Biochemist: The target is a bacterial pyrimidine/purine nucleoside phosphorylase.

Target sequence: MSFSVNHYFDNKVTSIAFESAQGPCTSGVMSPGEYTFGTTQHELMKVVEGELVVKLPNSDEWTSYPAGTEFEVEANVSFDVKVSVATAYLCFYS

Starting minibinder: SLEAFLRELERIYDFLESIELEDSAEARFAARDIVNKVAEIRQVVLKAMRSGDERKYIDKILRKLRKLYRNLRKLERRYGVSFNQ

Here is the predicted structure of the unmutated complex.
């Protein structure tokens, strides 16, 4: 078995997909930059190291999520992320 | 045109939302990958529109679209679905 590795935004975002005990998961790192992501499932994003500043689809406000915090995103939407320092995360799909 | 790229990206997104793939993590990760590539290209298109200089961005958009279509064709073959324009 080998892991599926995906790169986005000119290799500034890299993620590894795997099956965890809690269900389908990706683990990844985002370099400093600004990104837009789309969803097909509900996602629970856990910030492990660094910080994500996020604008969710139902908000006009940017919210900071430093290491140790988490946020959720609905299925079939898009959300924006600002990254000022290399940031590691886990994302669980449901 | 830049607007045409946005309409095409929306059609791809709507296609992914409309199809019923097998209920497997592999299928869901494949769809998620394509959706993220759509979002990536959309970001470049919107940047091109803000700049007023679409010629500066056209080659980058086309390269990313070609990669997106390769992945979309792989999804079509693997899961027996068809993206029609």

Structural biologist: All the structures and outcomes here are computed, by scoring predicted interfaces, rather than measured.

Biochemist: What happens when the binder takes R32K, A39L and Q43Y together?

Structural biologist: Computed binding hardly moves, so the start remains the running best. On helix 2, K32 preserves arginine's contacts, including a salt bridge to target E43. L39 adds packing against target T36, but Y43 loses a hydrogen bond to the target's E34 backbone, and helix 1 loses contacts with target N76 and V77. Gains and losses may cancel.

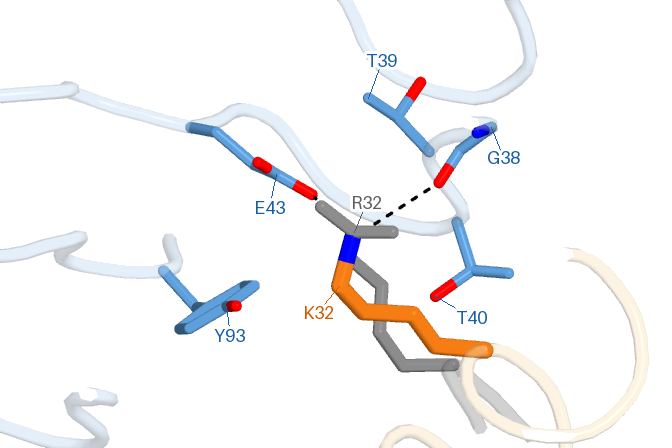
R32K near target G38, E43 and Y93, with the old side chain gray, the new one orange and target residues blue. In every panel, a dashed line is a polar contact in that particular model; the discussion ignores those that don't recur across predictions.

Biochemist: What about R28I, also on helix 2?

Structural biologist: That variant is far superior by the score and becomes the running best. Arginine rested against target Q41; isoleucine keeps that contact and adds target Y93. A compact hydrophobic side chain probably suits the aromatic ring better than a flexible, charged one. Nearby, binder A31 meets target T40, while binder R32 trades its salt bridge for contacts with target S15 and T26.

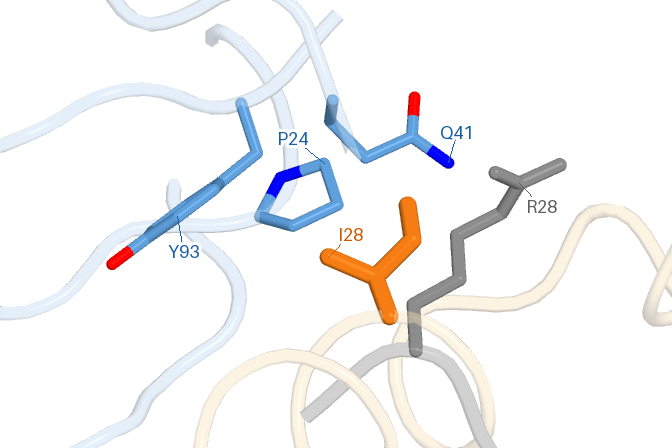
R28I with target P24, Q41 and Y93.

Biochemist: With I28 in place, how does Q43K fare?

Structural biologist: Computed binding goes down sharply. The glutamine, late in helix 2, lies against target F9 and hydrogen-bonds to the backbone of target E34. The lysine variant cannot be placed reliably on the target, so its contacts offer no explanation.

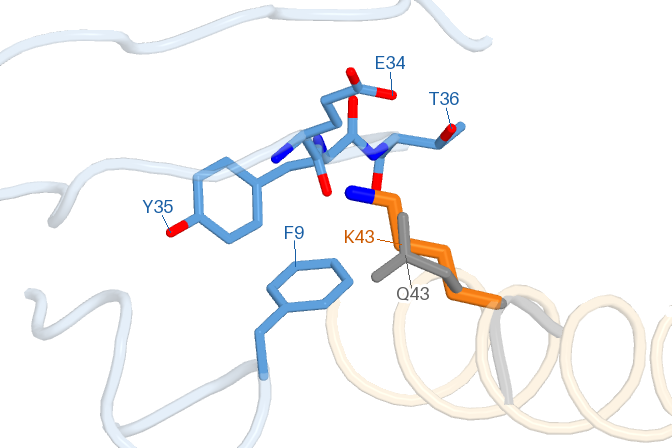
Q43K laid onto the earlier design's pose, beside target F9, E34, Y35 and T36.

Biochemist: And F29I together with A39N?

Structural biologist: The pair is predicted to be very harmful. Binder F29 spreads across target A17, F18, P24, C25, T26 and Y93, a patch of strand residues, whereas isoleucine reaches only A17. Binder position 39 shifts its contact from target F37 to T36. I suspect the lost ring, though this variant doesn't separate the substitutions.

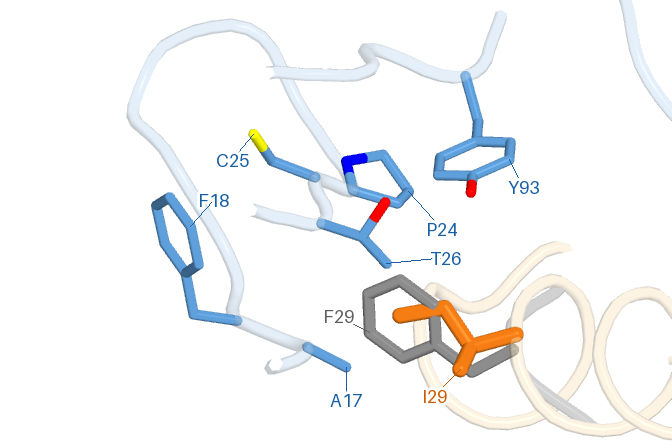
F29I with target A17, F18, P24, C25, T26 and Y93.

Biochemist: What does F29V do on its own?

Structural biologist: It is far inferior to the running best by the score. Valine also touches only target A17, and a new backbone hydrogen bond from binder A25 to target E19 doesn't compensate. A short, branched side chain apparently cannot span this patch, even though it is hydrophobic.

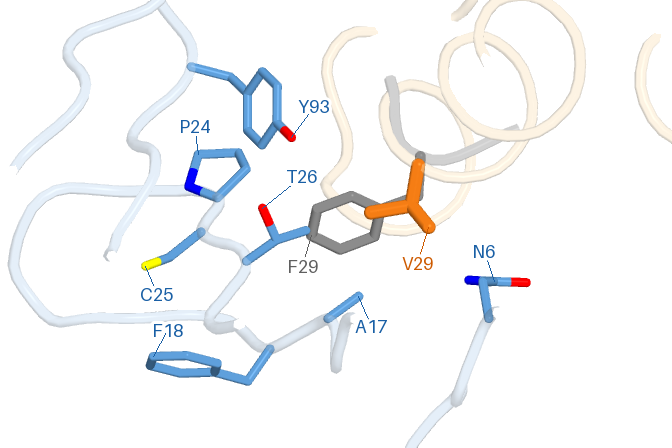
F29V near target A17, F18, P24 and Y93.

Biochemist: Suppose the binder takes A31H and R32N.

Structural biologist: Those are predicted to be harmless but bring no gain, so neither is kept. H31 contacts target T40, as alanine did. N32 gives up arginine's contacts with target S15 and T26 but still packs and hydrogen-bonds with target Y93, suggesting that this helix 2 position needs neither length nor charge.

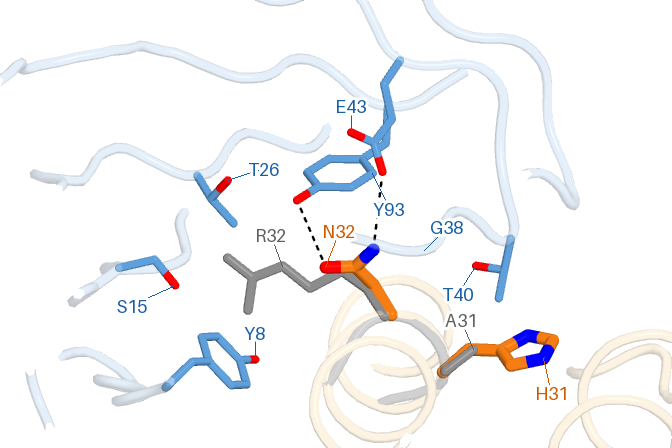
R32N and A31H with target S15, T26, T40 and Y93.

Biochemist: How about shortening a helix 2 acid with E40D?

Structural biologist: Computed binding goes up, and D40 joins the running best. Like glutamate, it contacts target F9 and hydrogen-bonds to its backbone, though packing against target Y8 drops out here. It also stays near the like charge of target D10. Meanwhile, binder R32 returns to target E43 and the G38 backbone, leaving S15 and T26. The shorter acid may hold its hydrogen bond with less loss of freedom, but the contacts don't settle the cause.

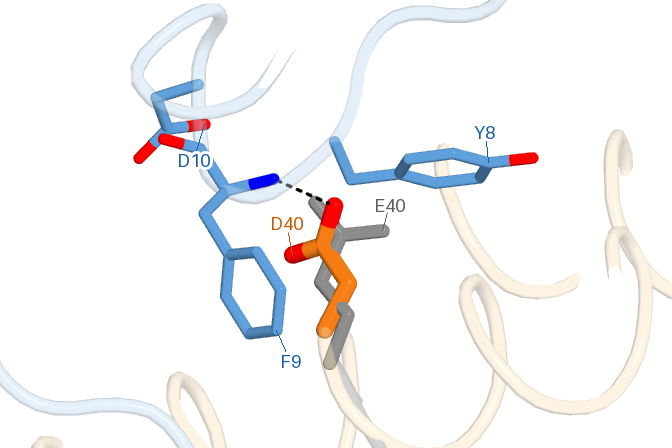
E40D beside target Y8, F9 and D10.

Biochemist: What does A39L alone do to that design?

Structural biologist: It comes out level by the score, so alanine stays. Alanine only grazes target F9 and T36, while leucine settles against T36 and F37. However, binder Y13 loses its hydrogen bond to the target's T39 backbone and binder E17 leaves target N76, possibly offsetting the added packing.

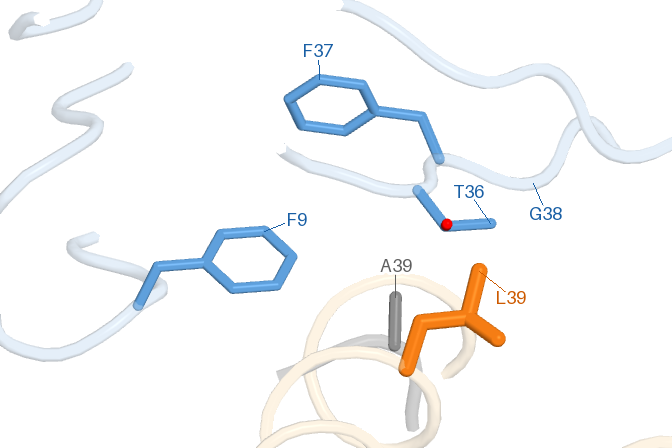
A39L with target F9, T36, F37 and G38.

Biochemist: And the combination of A31P, D33Q and K64T?

Structural biologist: It is predicted to be very harmful, and no trustworthy bound arrangement emerges. In the running best, A31 brushes target T40, D33 packs and hydrogen-bonds with target Y8, and K64 on helix 3 forms a salt bridge with target D10. Proline could distort helix 2, and the other substitutions could remove polar anchors, but the blame can't be assigned.

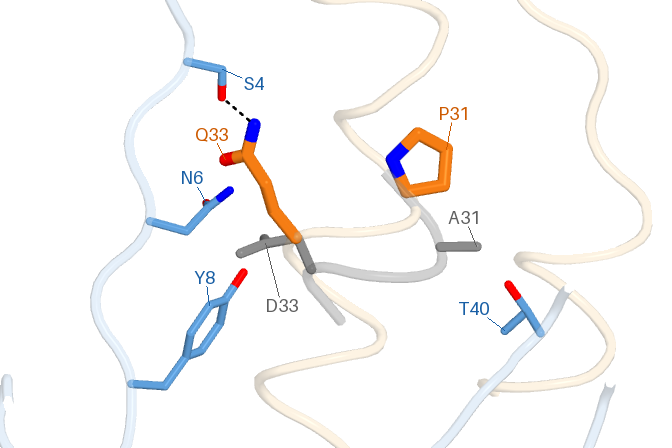
D33Q and A31P with target S4, N6, Y8 and T40.

Biochemist: What comes of E17Q on helix 1 with I34L on helix 2?

Structural biologist: This variant is superior by the score, and both substitutions carry forward. Binder E17 simply leaned on target N76; glutamine also hydrogen-bonds to the backbone of target T39 and V77. Its amide can donate hydrogen bonds, which a charged carboxylate cannot. Binder Y13 shifts from target T39 to G38 and S78. Binder position 34 has no persistent target contact either way, so Q17 is the likelier contributor, although it isn't isolated.

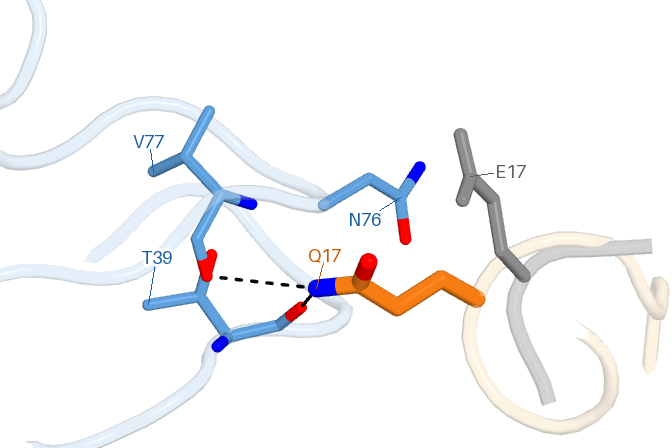
E17Q beside target T39, N76 and V77.

Biochemist: How does A39L behave in this background?

Structural biologist: Computed binding is again about unchanged, and the running best stands. Leucine reaches target T36 and F37 as before, while binder Y13 loses target G38 and S78, and binder Q17 loses its bond to target V77. Once more, a local gain accompanies losses on helix 1.

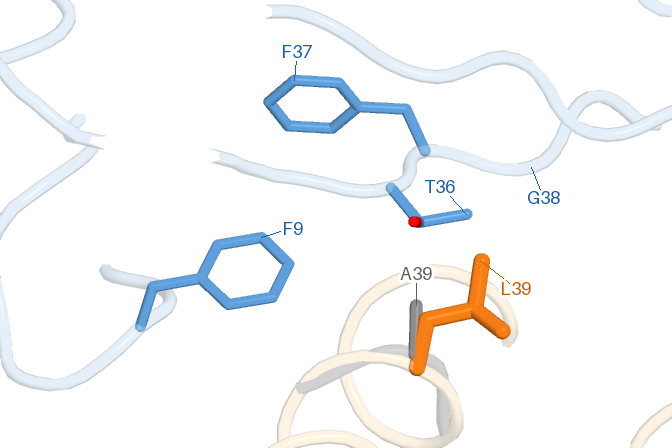
A39L near target F9, T36, F37 and G38.

Biochemist: What about reversing a charge with K47E?

Structural biologist: It is predicted to be harmless, without earning a place in the running best. Neither side chain at this helix 2 position keeps contact with the target, which probably explains the indifference.

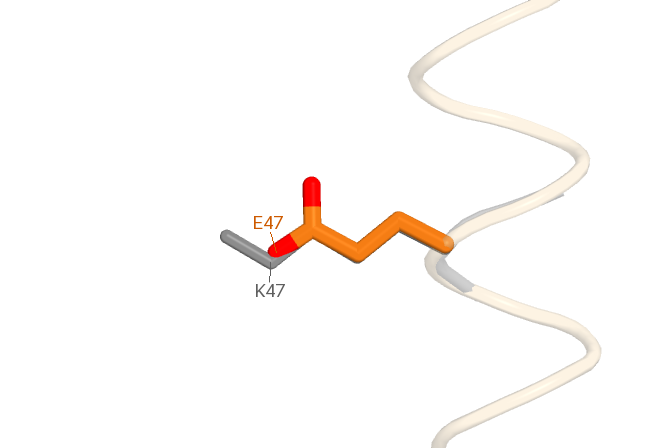
K47E, with no target residue close enough to draw.

Biochemist: And if the binder takes F29D?

Structural biologist: Computed binding goes down steeply. Aspartate hydrogen-bonds to target S4 and N6, but of the ring's packing partners it retains only target A17. The new polar contacts seem a poor exchange for covering a largely nonpolar surface.

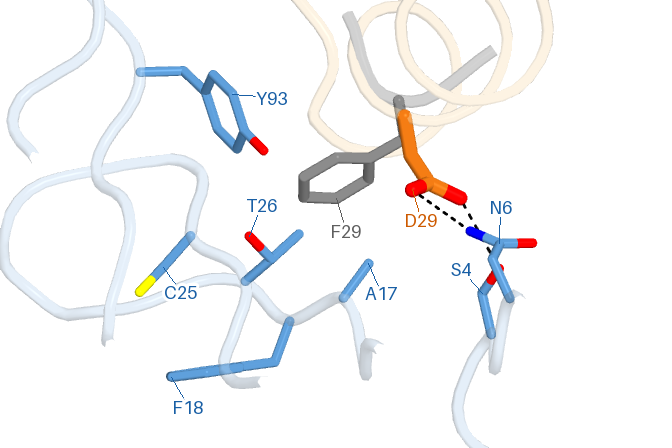
F29D with target S4, N6, A17, F18 and Y93.

Biochemist: How do F29M and R32P fare together?

Structural biologist: By the score, that variant is far inferior. Methionine covers much of the phenylalanine's patch but misses target F18 and T26. P32 still touches target Y93, without arginine's hydrogen bond, and proline lacks the backbone NH that a helix relies on. Either substitution could be responsible, or both.

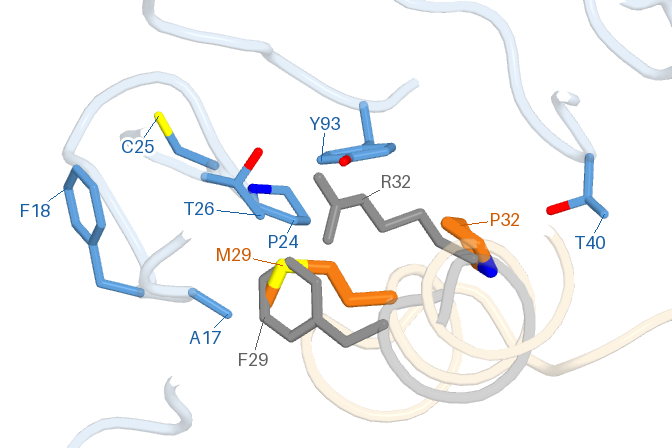
F29M and R32P near target A17, F18, T26 and Y93.

Biochemist: What does N84S do?

Structural biologist: Computed binding stays about where it was, so asparagine is retained. This position lies in the binder's terminal loop, where neither residue engages the target consistently. Binder Y13 loses its hydrogen bond to target S78, as it does with K47E, apparently at little cost.

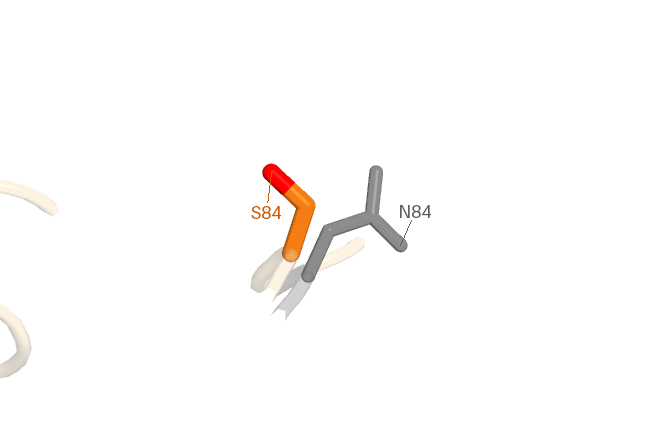
N84S, with no target residue near enough to show.

Biochemist: And F29L?

Structural biologist: It is predicted to be harmful, so phenylalanine stays. Leucine holds on to target A17, P24 and Y93 but loses F18, C25 and T26. The setback is milder than with valine or aspartate, consistent with the idea that wider coverage of this patch matters.

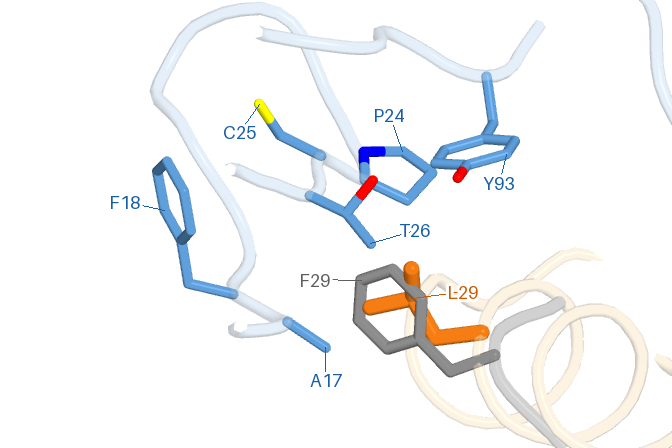
F29L with target A17, F18, P24, C25, T26 and Y93.

Biochemist: What happens with A31Q, R32S and A39L, all on helix 2?

Structural biologist: Together they are predicted to be helpful, giving a new running best. Q31 keeps contact with target T40, S32 only skims target T40 and Y93, and L39 lies against target T36 and F37. Binder N36 also gains target F37, and binder Q17 trades its hydrogen bond to target V77 for one to N76. Since A39L alone makes no clear difference, the gain seems to need at least one of the other substitutions. A smaller residue at 32 might let the helix settle differently, but that is conjecture.

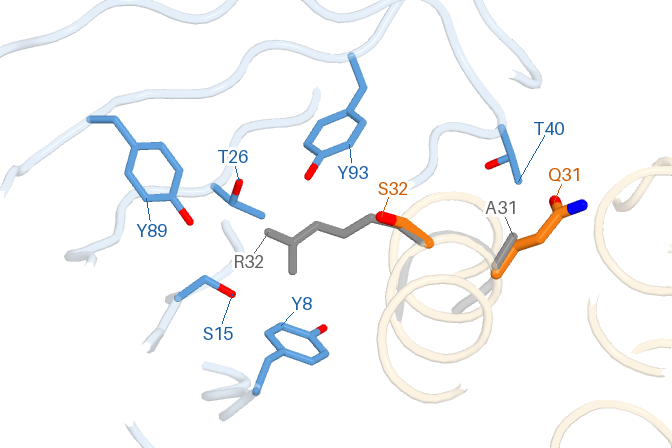
R32S and A31Q near target S15, T26, T40 and Y93.

Biochemist: Which design is best overall?

Structural biologist: That last variant, which is far superior to the start by the score. It carries E17Q, R28I, A31Q, R32S, I34L, A39L and E40D.

Final sequence: SLEAFLRELERIYDFLQSIELEDSAEAIFAQSDLVNKVLDIRQVVLKAMRSGDERKYIDKILRKLRKLYRNLRKLERRYGVSFNQ

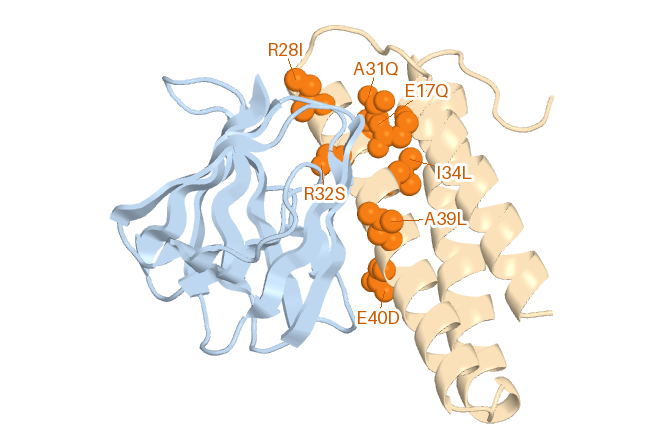
The final complex, with the target pale blue, the binder pale orange and side chains that differ from the start as orange spheres.

Biochemist: So what does this target want from a binder?

Structural biologist: The predictions favor a helix laid against the target's strands, with two neighboring hydrophobic anchors. One is phenylalanine at binder position 29, covering the patch around target A17, P24 and Y93. The other is isoleucine at 28, against target Q41 and Y93.

Around these, the favored designs use polar side chains to reach the target's backbone: binder Q17 to T39, N36 to G38, Q43 to E34, and D40 to F9, with aspartate preferred over glutamate. They also retain binder D33 against target Y8, and binder K60 and K64 opposite target D10, though no variant tests those individually. Binder position 32 needn't be arginine, and leucine at 39 accompanies a gain only alongside Q31 and S32. Positions 47 and 84 appear tolerant.

The predictions argue against smaller or charged replacements for binder F29, against lysine at 43 and, less certainly because it never comes alone, against proline within helix 2.